Side-chain replacements in a minibinder for an EXPERA domain protein

The target, an EXPERA domain-containing protein from Malvaceae: MGFIGKVVDTMLLFTFLSMSLVPPLLDSQALLPESVVPDVLLRLYKWYTTEHQDYLLLERPAFFIALTKLELFYVWPLAMINLYGLLTAKPWFKSTCLIFGSALLTSTTAMVGDMLGSQKPMAGKLAMMYSPFIALGFLAVLRGLLTPSTKASSGYANGPASAVKKRA

The starting binder, 76 residues long: MKKEKKKKIKELIEIIEKAMKKLRRLEEEVMDRIENKPGGSSEDDIFYFIILFFMFHMMIFLQIILEFLKGELEED

Modelled complex:
Amino acid sequence: MGFIGKVVDTMLLFTFLSMSLVPPLLDSQALLPESVVPDVLLRLYKWYTTEHQDYLLLERPAFFIALTKLELFYVWPLAMINLYGLLTAKPWFKSTCLIFGSALLTSTTAMVGDMLGSQKPMAGKLAMMYSPFIALGFLAVLRGLLTPSTKASSGYANGPASAVKKRA
Amino acid sequence: MKKEKKKKIKELIEIIEKAMKKLRRLEEEVMDRIENKPGGSSEDDIFYFIILFFMFHMMIFLQIILEFLKGELEED
Repeated sequence: MGFIGKVVDTMLLFTFLSMSLVPPLLDSQALLPESVVPDVLLRLYKWYTTEHQDYLLLERPAFFIALTKLELFYVWPLAMINLYGLLTAKPWFKSTCLIFGSALLTSTTAMVGDMLGSQKPMAGKLAMMYSPFIALGFLAVLRGLLTPSTKASSGYANGPASAVKKRA
Repeated sequence: MKKEKKKKIKELIEIIEKAMKKLRRLEEEVMDRIENKPGGSSEDDIFYFIILFFMFHMMIFLQIILEFLKGELEED
């Protein structure tokens, strides 16, 4: 594992941390009544939407609501699973990392695509703020696809020595 | 809440607000470099997007702390 591999895994670690924390703190407020949200988080939401003029959280168009539901019920649990799998070096991590990366890059591309077509005053800067998640989604896909299989598929390399390993 | 605790909380709020102001200025400079770089390469863009990623999260978590501290002053 070289320096680049350590940088990739470090960036993915922070990506999984981000997607474990930010959607429940901010994005969930698009789906929840204010009465169940702690006041600290209501003020955070107001700060964020004001600071970045994030029209997706303010206007809540139908496609964004659908993506937010996907984030909270699918991507968020998957981010937590990937966080555990990365930190404990699980053999299934390559698969869950690939699935997570595909979901993240697809949903974020749709949101950035809407921003770039919206002609809103802050849309360019907002798209820049969302764009790192597209790149990190691609990185997660590549990390999942390019991780070599360990001994889990050794049964396909049959030879005289492999006949000794055939058990069960 | 004790008067000394309130003073410490107000001092911390001021420090965080100053840090946030400096971070916002740096964030704008990074965005401007991405927008206006005259002969840049895609490698430089990756570096600036990594910086934006960390600045976004740093500012969110600092703002959470700031809102918590302001709430503590108001509850008393």

The site is helical and largely hydrophobic, including target F14, L44, W47, M128, P132 and F133, with polar groups at S18, R43, E51, H52 and K125. The binder meets it with two helices. All structures and binding outcomes here are computed predictions, not measurements.

1. Is binding better after F68T, or not? Result: Better, the prediction says. In the binder's second helix, F68 only grazes target V40 and R43; threonine grazes V40 alone, while binder L52 gains packing against target M128. The large ring is probably dispensable at this edge. F68T enters the working design.

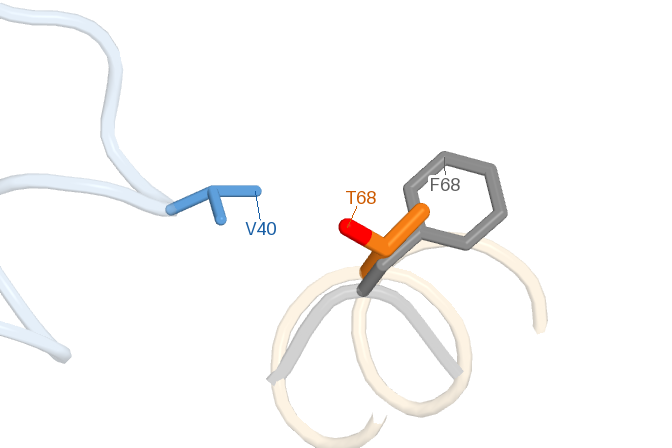
F68T beside target V40, with the old side chain gray, the new one orange and target residues blue. Here and below, any dashes link polar atoms that lie close in one sampled model; the discussion ignores those that don't recur across predictions.

2. Would F49E make the binder better? Result: Probably not; predicted binding is worse. F49, in the second helix, rests against target M128, S131 and P132. Glutamate trades that packing for a hydrogen bond to S131, apparently poor compensation, and binder L52 loses target M128.

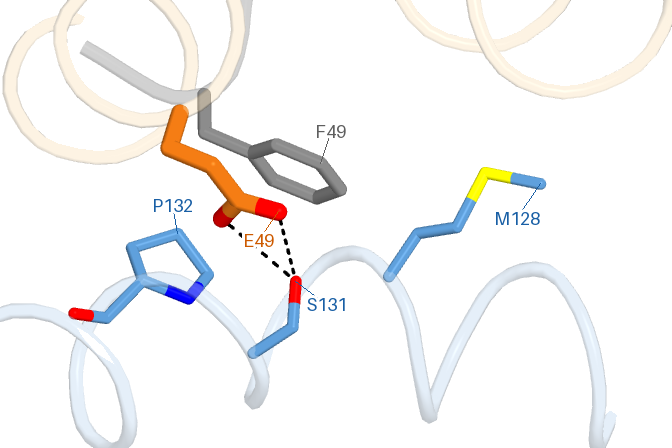
F49E with target M128, S131 and P132.

3. What effect does F49I+F53W have on binding? Result: Unfavourable: modelled binding suffers. Isoleucine keeps only target P132, while tryptophan retains the contacts of F53 (target F14, S18, P132, F133 and L136) and adds T15. Lost packing at 49 may be responsible, but neither replacement is tested alone.

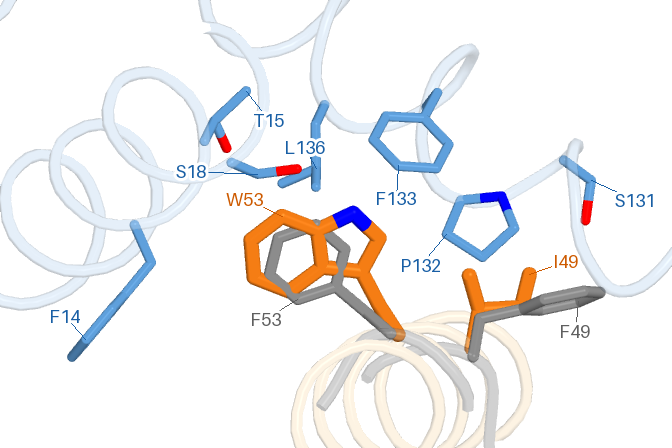
F49I+F53W with target F14, T15, S18, P132, F133 and L136.

4. In which direction does I64F+E67R push binding? Result: Steeply downward in the prediction. Binder I64 originally lies against target L44, and binder E67 forms a salt bridge with target R43. The candidate cannot be placed reliably, so repulsion between the arginines and crowding by the ring are only inferences.

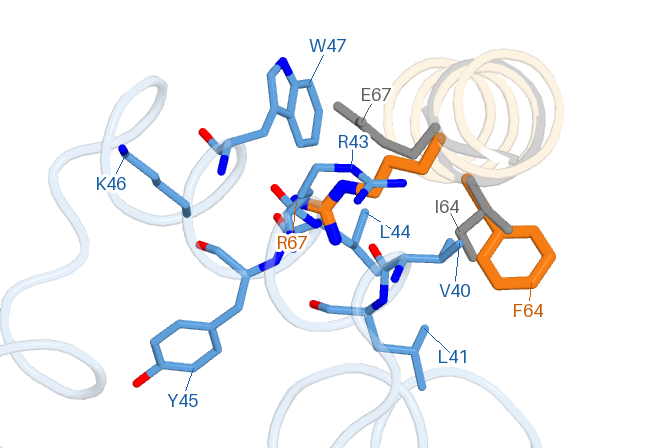
I64F+E67R overlaid on the earlier pose, near target V40, R43 and L44.

5. Is binding better after M20V+M31L, or not? Result: Not better; it is predicted to be about unchanged. Both first-helix positions stay hydrophobic and keep their partners: target W47 for V20, and target K125, M128 and M129 for L31. Gains at target H52 may offset losses elsewhere. The working design keeps its methionines.

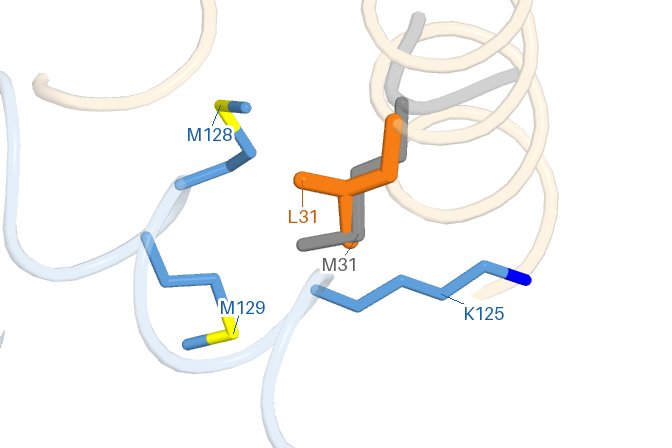
M31L with target K125, M128 and M129.

6. Would M31R+Q63P make the binder better? Result: Probably not; it looks far worse in the model, with no dependable placement. Proline removes the side chain that hydrogen-bonds to target W47 and may distort the second helix. Arginine brings like charge toward target K125. Either could be responsible.

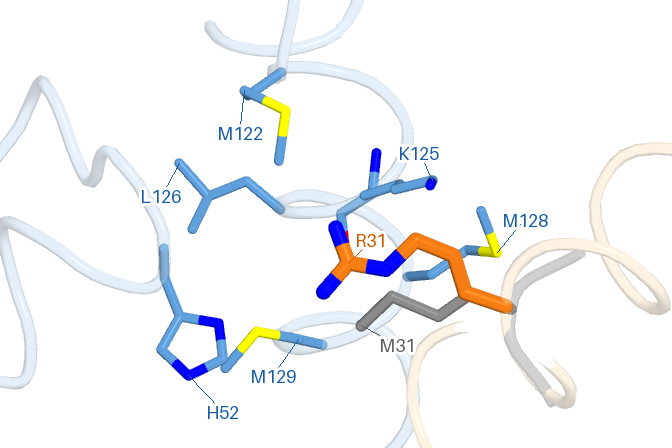
M31R overlaid on the earlier pose, near target K125, M128 and M129.

7. How does R24L+I60L affect binding? Result: Neutrally: computed binding is essentially unaltered. Position 24 gives up its salt bridge to target E51, while position 60 goes from glancing contacts to packing against target V22, L26 and L44. Loss and gain may cancel, and neither replacement is kept.

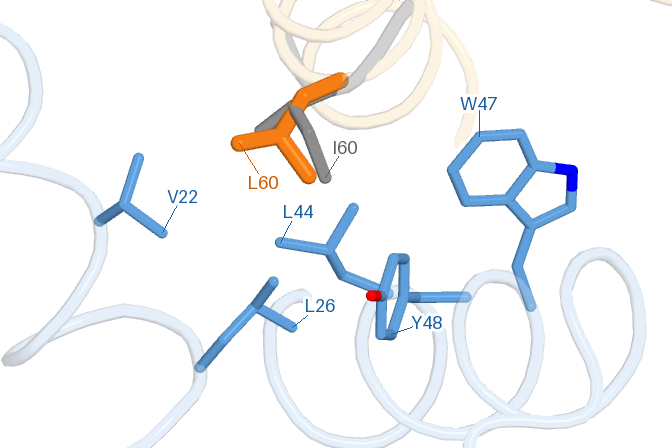
I60L with target V22, L26, L44, W47 and Y48.

8. In which direction does E28Y push binding? Result: Nowhere much; the prediction stays put. A first-helix salt bridge to target K125 becomes packing against the same lysine, whose charged tip and hydrocarbon stem plausibly suit either partner. The working design keeps E28.

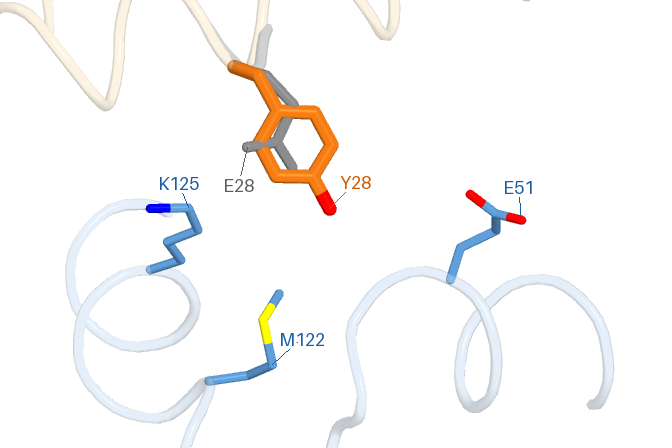
E28Y with target E51, M122 and K125.

9. Is binding better after E67Y, or not? Result: Not. It is predicted to be far worse. E67 touches target V40 and holds target R43 through packing, a backbone hydrogen bond and a salt bridge. The candidate's position is uncertain, but losing the charge, perhaps alongside added bulk, is a likely cause.

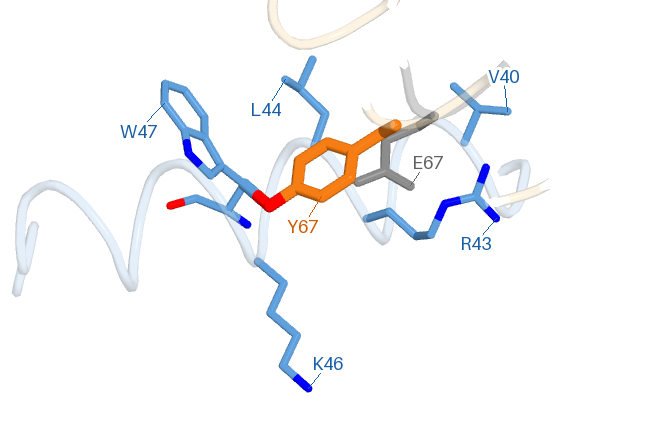
E67Y with target V40, R43 and L44.

10. Would H57I+F61W make the binder better? Result: Probably not; modelled binding is much worse. In the second helix, H57 hydrogen-bonds to target S18 and meets F133, while binder F61 rests on target L21. Isoleucine cannot supply that bond and tryptophan may crowd, though no trustworthy structure emerges to show either.

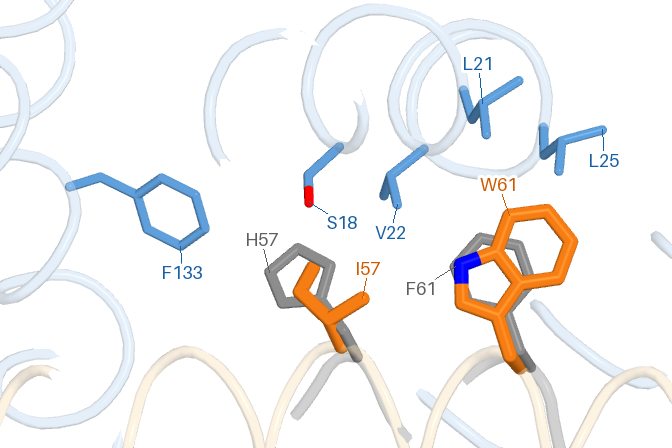
H57I+F61W with target S18, L21, L25 and F133.

11. What effect does E27G+I60L have on binding? Result: Strongly unfavourable in the prediction, with no settled arrangement. Both original residues only brush the target, so contacts explain little. Since I60L is tolerated in candidate 7, suspicion falls on glycine, which may loosen the first helix.

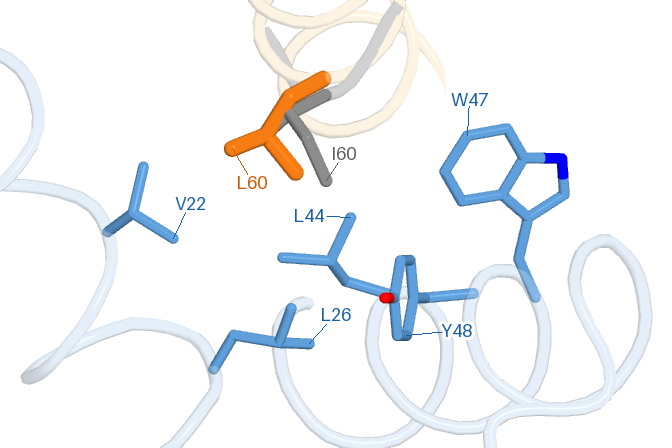
I60L overlaid on the earlier pose, near target V22, L26 and L44.

12. In which direction does F49T+G71D push binding? Result: Far downward, as modelled, and the binder's placement is unclear. Threonine removes the ring lying against target M128, S131 and P132, which may be costly. G71 only skims target R43, and aspartate's share of the damage cannot be separated.

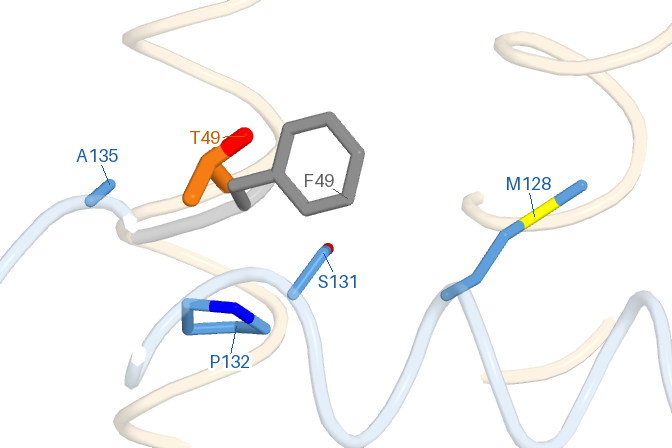
F49T with target M128, S131, P132 and A135.

13. Is binding better after F49M+Q63V, or not? Result: Not. Predicted binding is far worse, without a reliable complex. Methionine is hydrophobic but lacks the flat face of F49. Q63 lies against target L44 and W47, and valine cannot reproduce its hydrogen bond to W47. Both losses may matter.

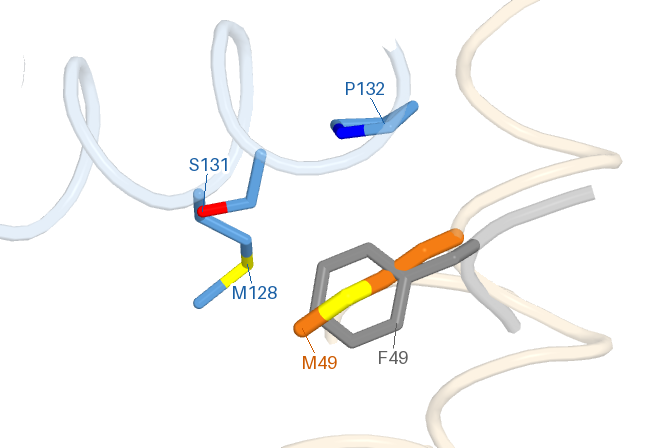
F49M with target M128, S131 and P132.

14. Would E27L+L52I make the binder better? Result: Probably not; the prediction is much worse. Binder E27 lightly touches target H52 and M129, and binder L52 sits against target M128. Isoleucine's branching near the backbone might disturb that fit, but with no credible new pose, the large drop remains unexplained.

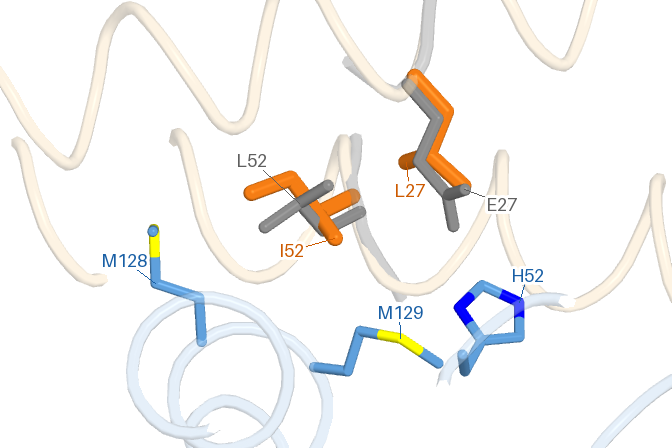
E27L+L52I overlaid on the earlier pose, near target H52, M128 and M129.

15. How does E27R+M31Y affect binding? Result: Favourably: predicted binding improves. Where glutamate makes little contact, R27 forms a salt bridge with target E51 and packs against H52. Binder Y31 keeps target K125 and M128 but loses M129, and binder F56 gains target F133. Charge matching plausibly helps, though neither replacement is isolated. Both join the working design.

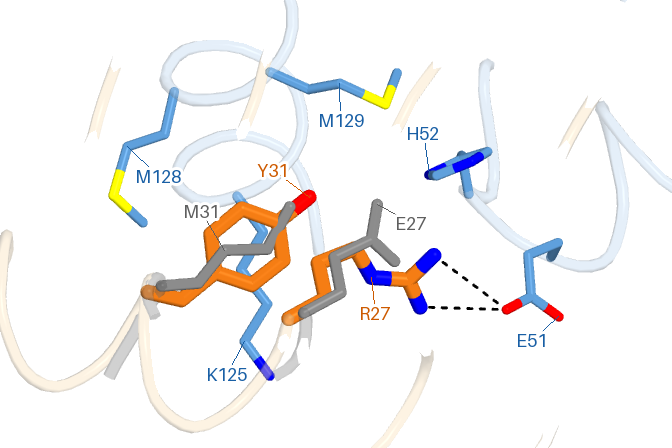
E27R+M31Y with target E51, H52, K125, M128 and M129.

16. In which direction does Y31W+I60M push binding? Result: Downward, by the prediction. W31 adds target M129, and M60 packs against target V22 and L44. However, binder R27 loses its packing on target H52, and binder F56 loses target F133. The new side chains may gain contacts at their neighbours' expense.

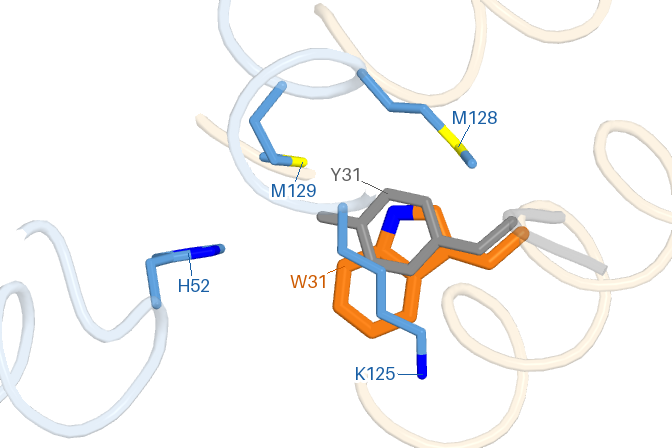
Y31W with target H52, K125, M128 and M129.

17. Is binding better after Y31P+Q63N, or not? Result: Not. Computed binding is far worse, and the geometry is unresolved. Proline removes the ring against target K125 and M128 and may kink the first helix. Asparagine, shorter than glutamine, may fail to reach target W47.

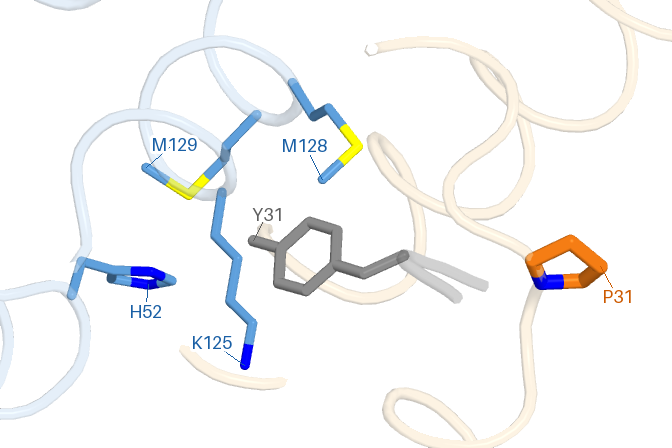
Y31P overlaid on the earlier pose, near target K125, M128 and M129.

18. Would L52D+M59Q make the binder better? Result: Probably not; it looks worse in the model. Q59 still meets target W47, but D52 loses target M128, presumably because a carboxylate suits methionine poorly. Binder R27 also loses its salt bridge to target E51. New contacts, including a bridge from binder E74 to target R43, apparently fail to compensate.

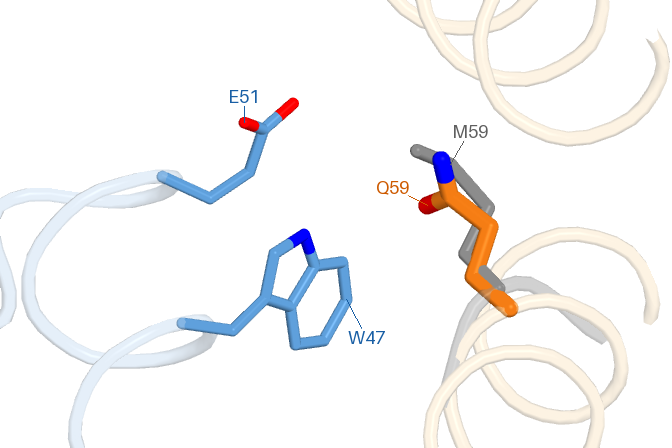
M59Q with target W47 and E51.

The best design carries E27R+M31Y+F68T and is predicted to bind far better than the start, with a confidently modelled interface: MKKEKKKKIKELIEIIEKAMKKLRRLREEVYDRIENKPGGSSEDDIFYFIILFFMFHMMIFLQIILETLKGELEED

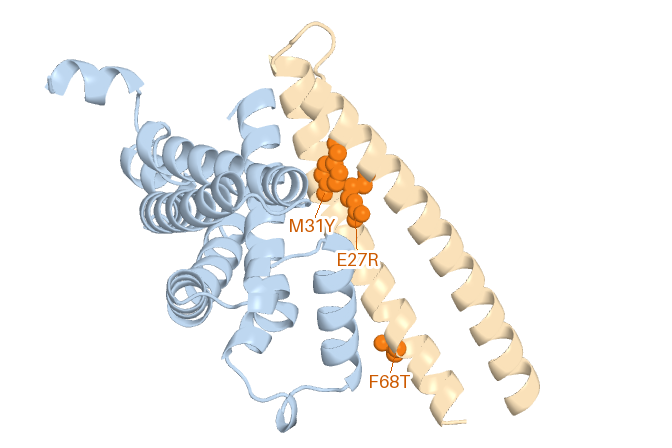
The final complex, target pale blue and binder pale orange, with the side chains changed by E27R+M31Y+F68T as orange spheres.

The predictions favour a hydrophobic face on the binder's second helix: aromatic rings at 49, 53, 54, 56 and 61, supported by L52, M59 and I64. Polar partners accompany it, with E67 at target R43, H57 at target S18 and Q63 at target W47. Of these binder positions, only 49 and 67 are tested alone; the others rest on paired replacements or contacts.

On the first helix, the predictions favour arginines at 24 and 27 facing target E51, and a packing residue such as tyrosine at 31. Position 28 accepts glutamate or tyrosine, and peripheral 68, on the second helix, does better with threonine than phenylalanine. They argue against losing the ring at 49 or the acid at 67 and, less directly, against charge at 52, glycine at 27 and proline within either helix.